# A helical minibinder on the strands and loops of a bacterial PH domain

The surface covered by this binder was a stretch of β-strands and neighbouring loops on a PH domain-containing protein from Bacillaceae. It combined aromatic and small side chains with several arginines and lysines and a loop aspartate.

Target sequence: MVEVKKTMRFTFFEEVEVPQELYTMLIEGEKAEVAYKTVRDVAVVTNKRIMIADRQGITGEKLEVYTIPFKSIILYSSENGGALDIDAELELWTKVGKLKLSLNKKVDIRKLDRLIATNIL

Starting binder, 78 residues: SLEALIKFFELMGTVYGFVKFQIKKIKNKRRKKELQALLERFRRAIEAKDKALSKELAEQVYDLLNEIADEEEEAAAQ

The two are predicted to dock like this:
């Protein structure tokens, strides 16, 4: 089987408060657990999914939100060099492609890892 | 507000530091130099406190870094 899949790459630079506009996108029974600042906008991890907002345009008038349901994750791995001053990387394999998340050293990787693991299993 | 502006440039510095560390992993010398040149422009925009240019350059350096990472990952899979 030949499958053309694109790796999506995002970097979480620091933990921030959940933006109000993303709260309106949550469904019944969904709780926002943490939010992270990205280059263009914010990502939110909930008890059901990872939402990555990608704001585009000069005025930020276009907002594209990628949704990665925890149930779509087939394989999860984490990688770090174990050395000081190395950013961590998380790799999530989904049914439609691979997602690589780089974590700035300001981001508590153990907190994020536990959140993902809790909601996958 | 002044608080928002301070936080904005703190984020720009964090993005700069991230890209600066990631450059060390780049193997293609020509692409590395291209990213280094763009990163220097980004640094200068931050020092000048030019918010609009800093935002634009942050997105450009980040996108170029990811483009190069894709190229090197593709080459390694051959």
């Amino acid at each position: 089987m030949v499958e053309v899949k694109k790796t999506m790459r995002f970097t979480f630079f620091e933990e921030v408060e959940v933006p109000q506009e993303l709260y309106t996108m949550l469904i019944e029974g969904e709780k926002a657990e943490v939010a992270y600042k990205t280059v263009r906008d914010v990502a939110v991890v909930t008890n059901k999914r990872i939402m990555i907002a990608d704001r585009q345009g000069i005025t930020g008038e276009k907002l594209e939100v990628y949704t990665i349901p925890f149930k779509s994750i087939i394989l999860y791995s984490s990688e770090n060099g174990g050395a000081l001053d190395i950013d961590a990387e998380l790799e999530l394999w989904t049914k439609v492609g691979k997602l690589k998340l780089s974590l700035n050293k300001k981001v508590d990787i153990r907190k994020l890892d536990r959140l993902i693991a809790t909601n996958i299993l | 507000s002044l608080e928002a502006l301070i936080k904005f440039f703190e984020l720009m510095g964090t993005v700069y530091g991230f890209v600066k560390f990631q450059i060390k992993k780049i193997k293609n010398k020509r692409r590395k130099k291209e990213l280094q040149a763009l990163l220097e422009r980004f640094r200068r925009a931050i020092e000048a406190k030019d918010k609009a240019l800093s935002k634009e350059l942050a997105e450009q350096v980040y996108d170029l870094l990811n483009e190069i990472a894709d190229e090197e990952e593709e080459a390694a899979a051959q």

Nothing was measured at the bench, and every structure and outcome here is a computational prediction.

At the start, binder helix 1 lay over the target's Phe13, while helix 3 ran past its Arg40, Thr11 and Arg9. Each design was compared with the working design, meaning the best one up to that point.

## Helix 1 over the target's Phe13

For the Leu11 to Met design, predicted binding deteriorated sharply. The binder's leucine had rested against target Phe13 and Lys37. A flexible, unbranched methionine may have filled that space less firmly, but the complex could not be modelled reliably.

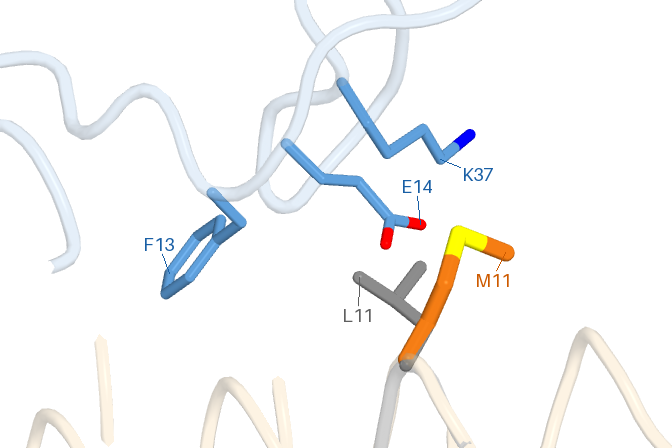
Leu11 to Met, overlaid on the earlier pose, with the old side chain gray, the new one orange and target Phe13, Glu14 and Lys37 blue. Dashes in these pictures mark polar contacts in a single prediction; the discussion ignores those that don't recur across predictions.

Phe18 to Asp: essentially no change in predicted binding. The ring had touched target Thr11, Phe13, Asp87 and Ser102, whereas the aspartate hydrogen-bonded to Thr11 and lay against Phe13 and Val39. The binder shifted, moving its Leu11 onto target Val39 and Ile58, which perhaps compensated for the missing ring. The substitution was not kept.

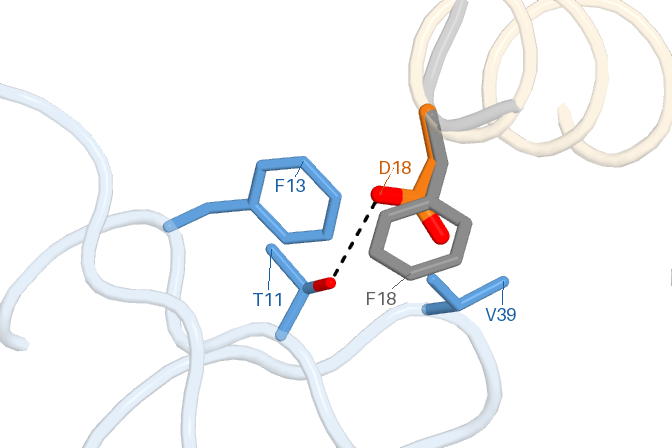
Phe18 to Asp, with the old binder overlaid on the new pose, near target Thr11, Phe13 and Val39.

## Helix 3 along the target's arginines

Given Asp70 to Ala, the design was expected to fall short of the working design in binding. The aspartate had formed a salt bridge with target Arg9, which a methyl group cannot do. No dependable pose emerged, so that explanation remains an inference.

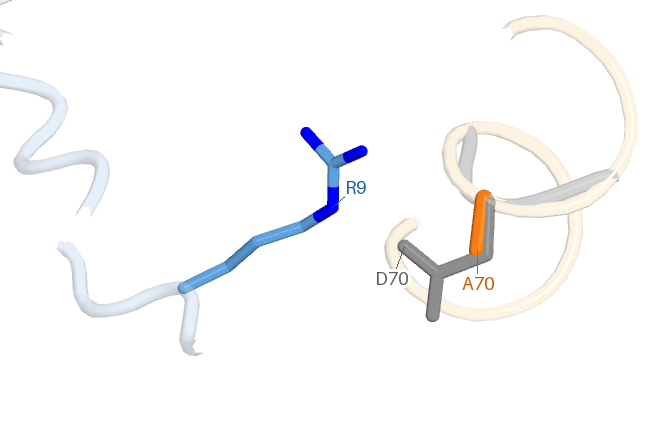
Asp70 to Ala, overlaid on the earlier pose beside target Arg9.

For Glu73 to Arg, the prediction was that binding went far down. The glutamate had also paired with target Arg9, and reversing its charge plausibly turned attraction into repulsion, although the new placement was uncertain.

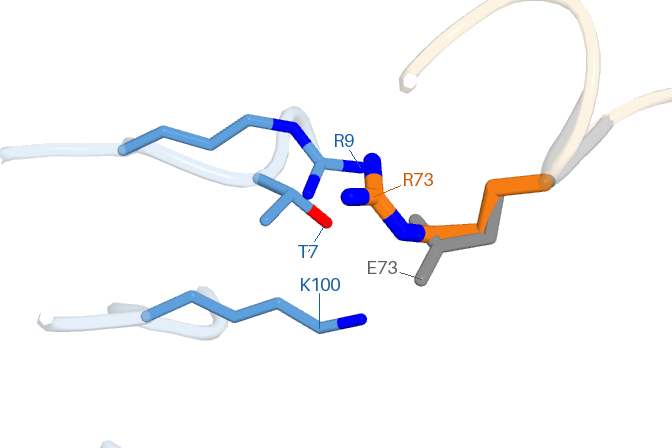
Glu73 to Arg, set on the earlier pose near target Thr7, Arg9 and Lys100.

With Glu59 to Ser, modelled binding deteriorated greatly. The glutamate had lain against target Arg40. Serine is uncharged and probably too short to take its place, but no trustworthy complex was available to confirm this.

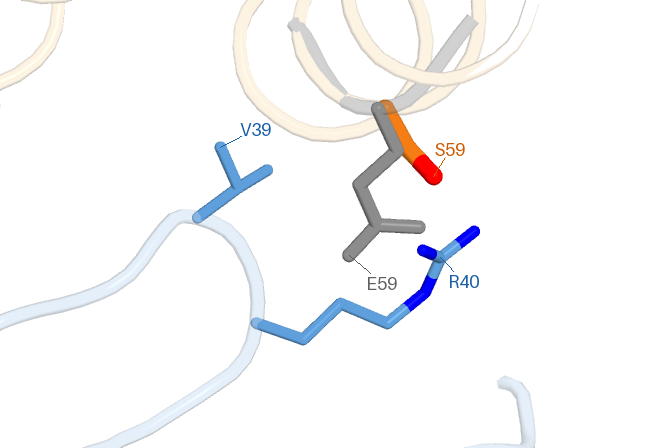
Glu59 to Ser, superimposed on the earlier pose by target Val39 and Arg40.

## Close neighbours of the target's Phe13 and Arg9

Val15 to Ser: a much worse binder, by prediction. The valine on helix 1 had offered a nonpolar surface to target Phe13, and a hydroxyl presumably suited that ring poorly. The binder's position was left unresolved.

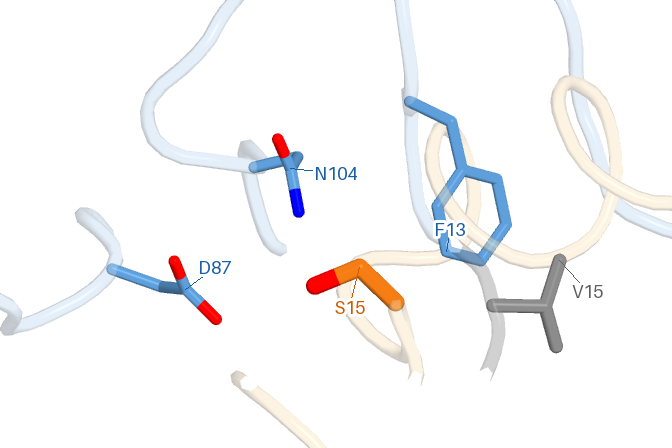
Val15 to Ser, overlaid on the earlier pose with target Phe13, Asp87 and Asn104.

With Asp70 to Thr, the design was expected to bind far less well than the working design, and it could not be placed with confidence. Threonine, like alanine, cannot form a salt bridge with target Arg9, suggesting that polarity alone did not replace the charge.

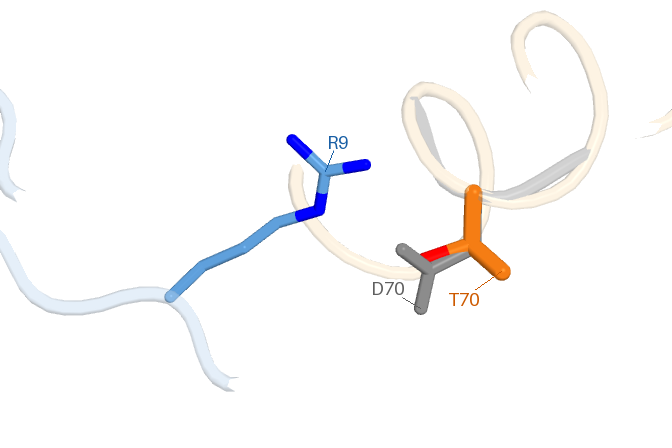
Asp70 to Thr, set on the earlier pose beside target Arg9.

The computed call for Val15 to Phe was a steep drop in binding. No reliable pose showed why, but a ring may have been too bulky where valine had met target Phe13. The starting sequence remained the working design.

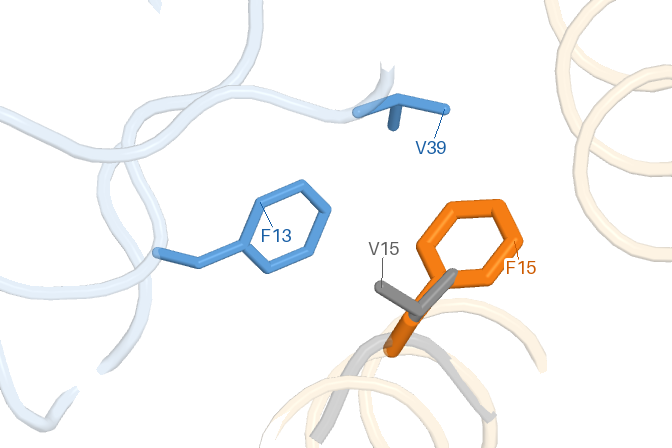
Val15 to Phe, superimposed on the earlier pose near target Phe13 and Val39.

## Where the helices meet the target's Val39

For the Leu11 to Phe design, predicted binding improved greatly. The ring kept the contacts with target Phe13 and Lys37 and also reached Val39, so a broad, rigid side chain seemed to cover this patch better than leucine or methionine. Elsewhere, binder Gln22 gained a hydrogen bond to target Asp87, and binder Tyr62 lost its bond to the backbone of target Arg9. This became the working design.

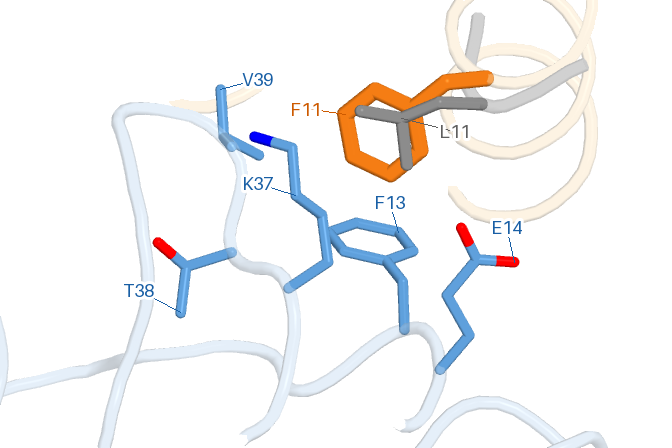
Leu11 to Phe among target Phe13, Lys37 and Val39.

Tyr62 to Trp: a far weaker binder in the model. On helix 3, the tyrosine had contacted target Phe10, Thr11 and Val39, hydrogen-bonding to the side chain and backbone of Thr11. Tryptophan kept the packing without the hydrogen bonds, and its larger ring may have fitted awkwardly.

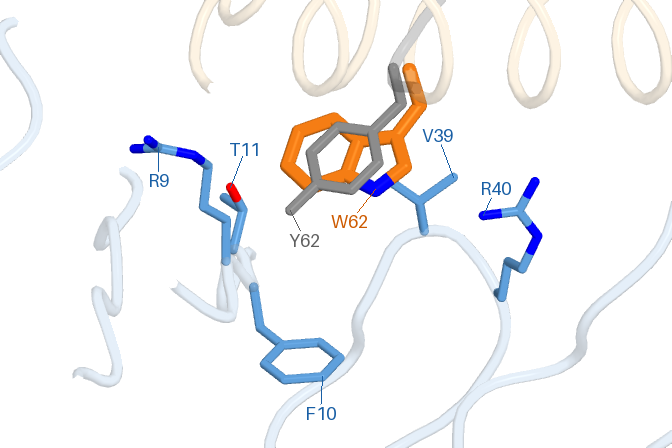
Tyr62 to Trp beside target Phe10, Thr11 and Val39.

Given Tyr62 to Met, the design was expected to surpass the working design in binding. Methionine also gave up the hydrogen bonds, so their loss alone could hardly explain the tryptophan result. It settled against target Thr11, Phe13 and Val39, while binder Thr14 gained packing against target Lys106 and binder Phe18 against target Asn104. A slimmer, flexible chain probably let the helices seat better. Met62 was carried forward with Phe11.

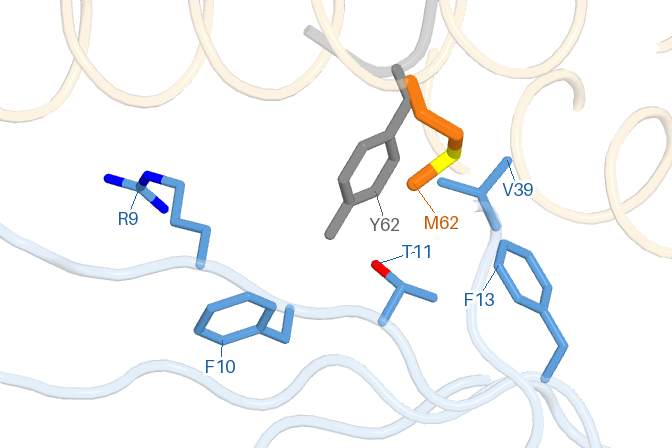
Tyr62 to Met with target Thr11, Phe13 and Val39.

## Helix 1 between the target's Phe13 and Asp87

For Gln22 to Ile, predicted binding was sharply down. The amide had hydrogen-bonded to target Asp87, whereas isoleucine only grazed target Ile86, and the binder moved. This position apparently needed a polar partner for the aspartate.

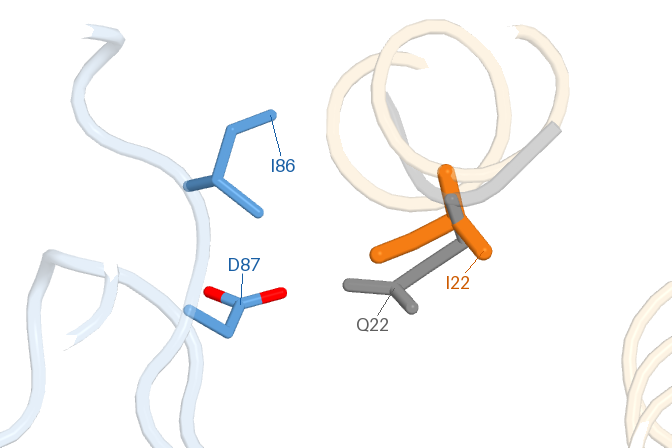
Gln22 to Ile near target Ile86 and Asp87.

When Val15 to Phe was made in the current working design, modelled binding deteriorated severely. The ring reached target Val39 as well as Phe13, and binder Glu73 gained a salt bridge to target Lys100. However, the binder's Thr14 lost its hold on target Phe13 and Lys106, suggesting that the added bulk displaced a useful neighbour.

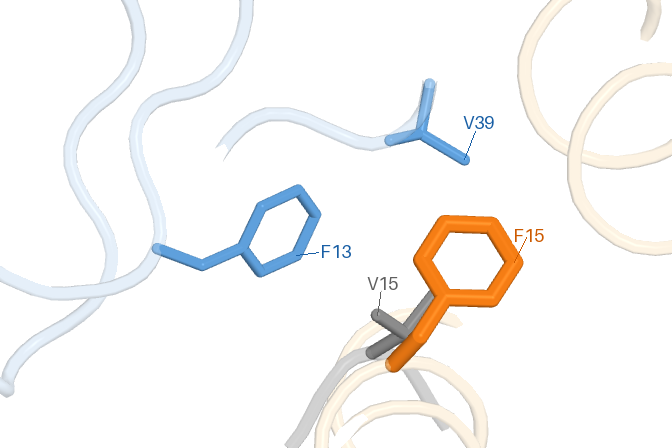
Val15 to Phe beside target Phe13 and Val39.

Phe18 to Ser: a worse binder, as computed. Serine still touched target Phe13 and hydrogen-bonded to Asp87, but no longer reached Thr11 or Asn104. Binder Gln22 also lost its bond to target Asp87, and binder Met62 its contact with target Thr11, so the new hydrogen bond probably did not repay the losses.

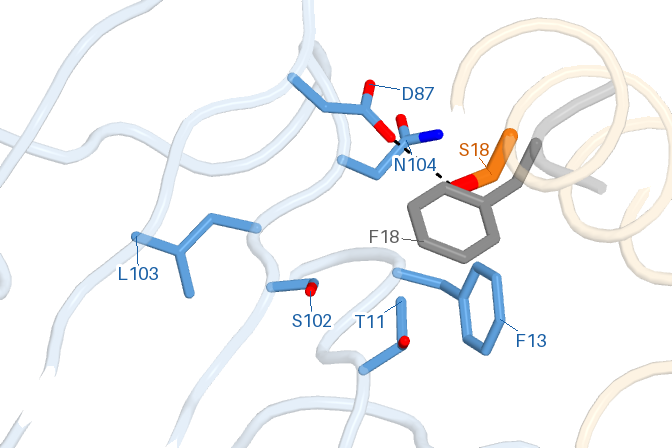
Phe18 to Ser among target Thr11, Phe13, Asp87 and Asn104.

Given Phe18 to Lys, binding was expected to fall far short of the working design's. Lysine retained the ring's partners, adding a salt bridge to target Asp87 and hydrogen bonds to target Ser102 and the Leu103 backbone. Packing was lost between binder Thr14 and target Lys106, and between binder Met62 and target Thr11. These contacts do not readily explain so large a drop, though stripping water from a charged group can cost more than its new bonds return.

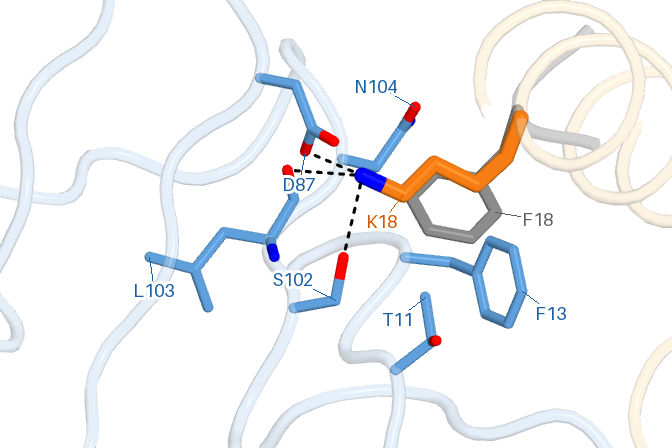
Phe18 to Lys with target Phe13, Asp87, Ser102 and Leu103.

## The charged edges and the nonpolar centre

The call for Glu73 to Lys was that predicted binding went down. The glutamate had hydrogen-bonded to target Thr7 and formed salt bridges with Arg9 and Lys98. In a shifted pose, lysine paired with target Glu89 and Glu91 but sat near the like charge of Lys100. Helix 1 lost contacts with target Lys106 and Asp87, which may have outweighed the new pairings.

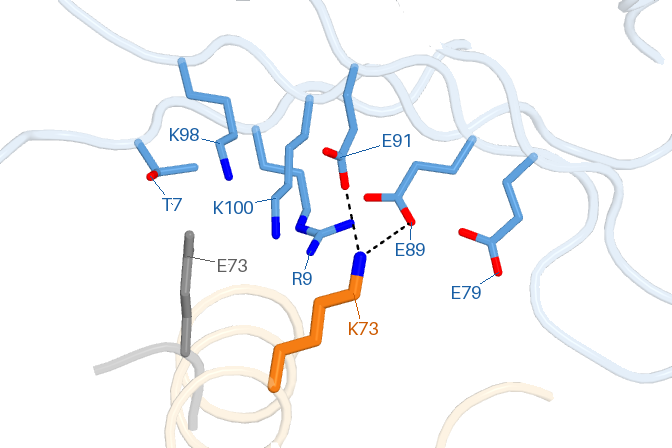
Glu73 to Lys among target Arg9, Glu89, Glu91, Lys98 and Lys100.

For the Phe11 to Leu design, computed binding deteriorated. Leucine held on to target Phe13 and Lys37 but lost Val39, supporting the idea that the ring's reach still mattered with Met62 in the binder.

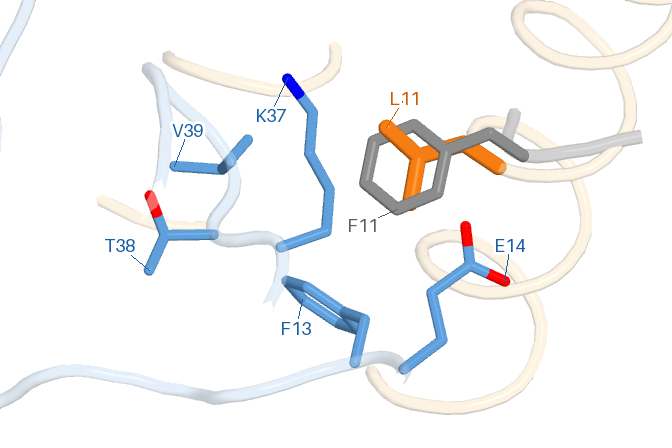
Phe11 to Leu beside target Phe13, Lys37 and Val39.

Phe21 to Arg: a better binder, by prediction. On helix 1, the phenylalanine had simply leaned on target Asp87. Arginine made a salt bridge with it, hydrogen-bonded to target Asn104 and lay against Lys105. Matching these polar loops apparently outweighed that lysine's like charge, and Arg21 joined the working design.

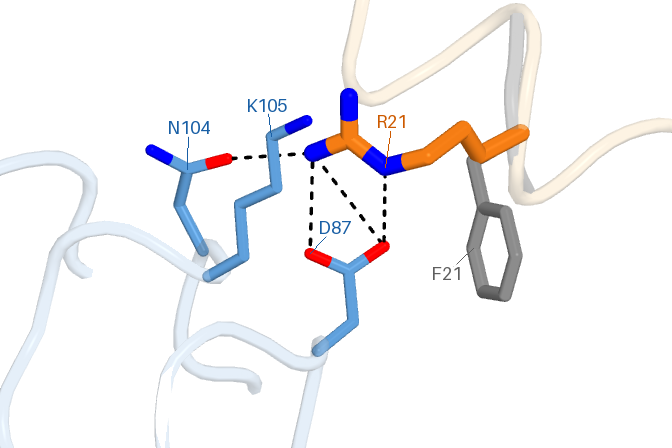
Phe21 to Arg with target Asp87, Asn104 and Lys105.

Given Glu73 to Gln, the design was expected roughly to equal the working design in binding. Salt bridges with target Arg9 and Lys98 gave way to hydrogen bonds with Arg9 and Lys100, while binder Val15 and Glu59 gained contact with target Val39. A neutral hydrogen-bonding group thus seemed sufficient where positive ones had done harm. The glutamate was retained.

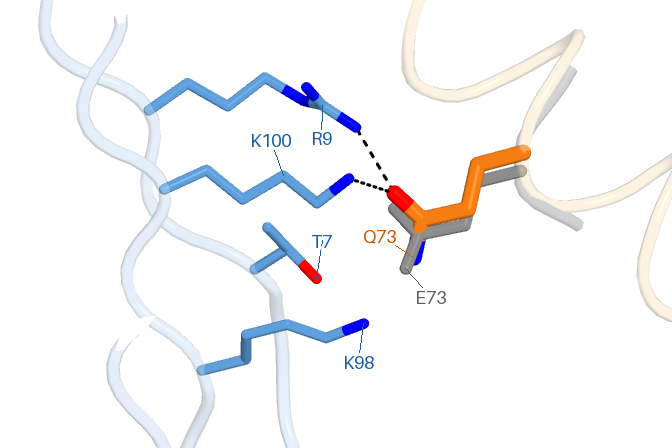
Glu73 to Gln near target Arg9, Lys98 and Lys100.

## The whole interface

The best design overall combined Leu11 to Phe, Tyr62 to Met and Phe21 to Arg. It was predicted to bind far better than the start, with a confidently modelled interface.

Final sequence: SLEALIKFFEFMGTVYGFVKRQIKKIKNKRRKKELQALLERFRRAIEAKDKALSKELAEQVMDLLNEIADEEEEAAAQ

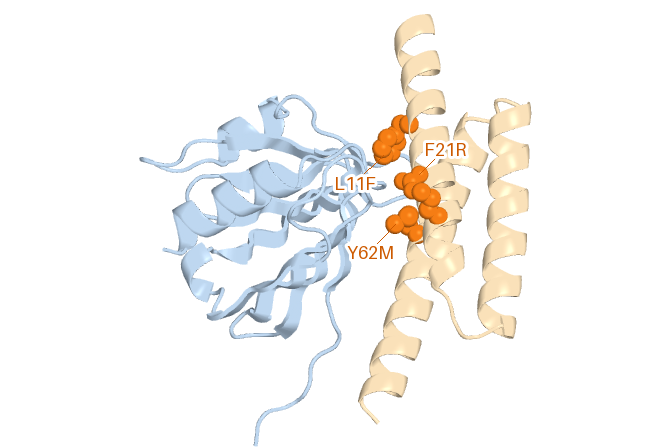
The final complex, with the target pale blue, the binder pale orange and the side chains that differ from the start as orange spheres.

The predictions favoured a closely fitted nonpolar centre around target Phe13 and Val39, with an aromatic ring at binder position 11, a small valine at 15 and a flexible methionine at 62. Phe18 was worth retaining, since only aspartate matched it, in an earlier design and a shifted pose. Around that centre they favoured polar partners: binder Arg21 and Gln22 for target Asp87, binder Thr14 for target Lys106, and acidic binder residues at 59, 63 and 70 for target Arg40 and Arg9, although positions 14 and 63 were never varied. Binder position 73 accepted glutamate or glutamine.

In the binder, the predictions argued against methionine at 11, serine or a bulky ring at 15, tryptophan at 62, serine or lysine at 18, isoleucine at 22, removal of the acid at 59 or 70, and a positive charge at 73.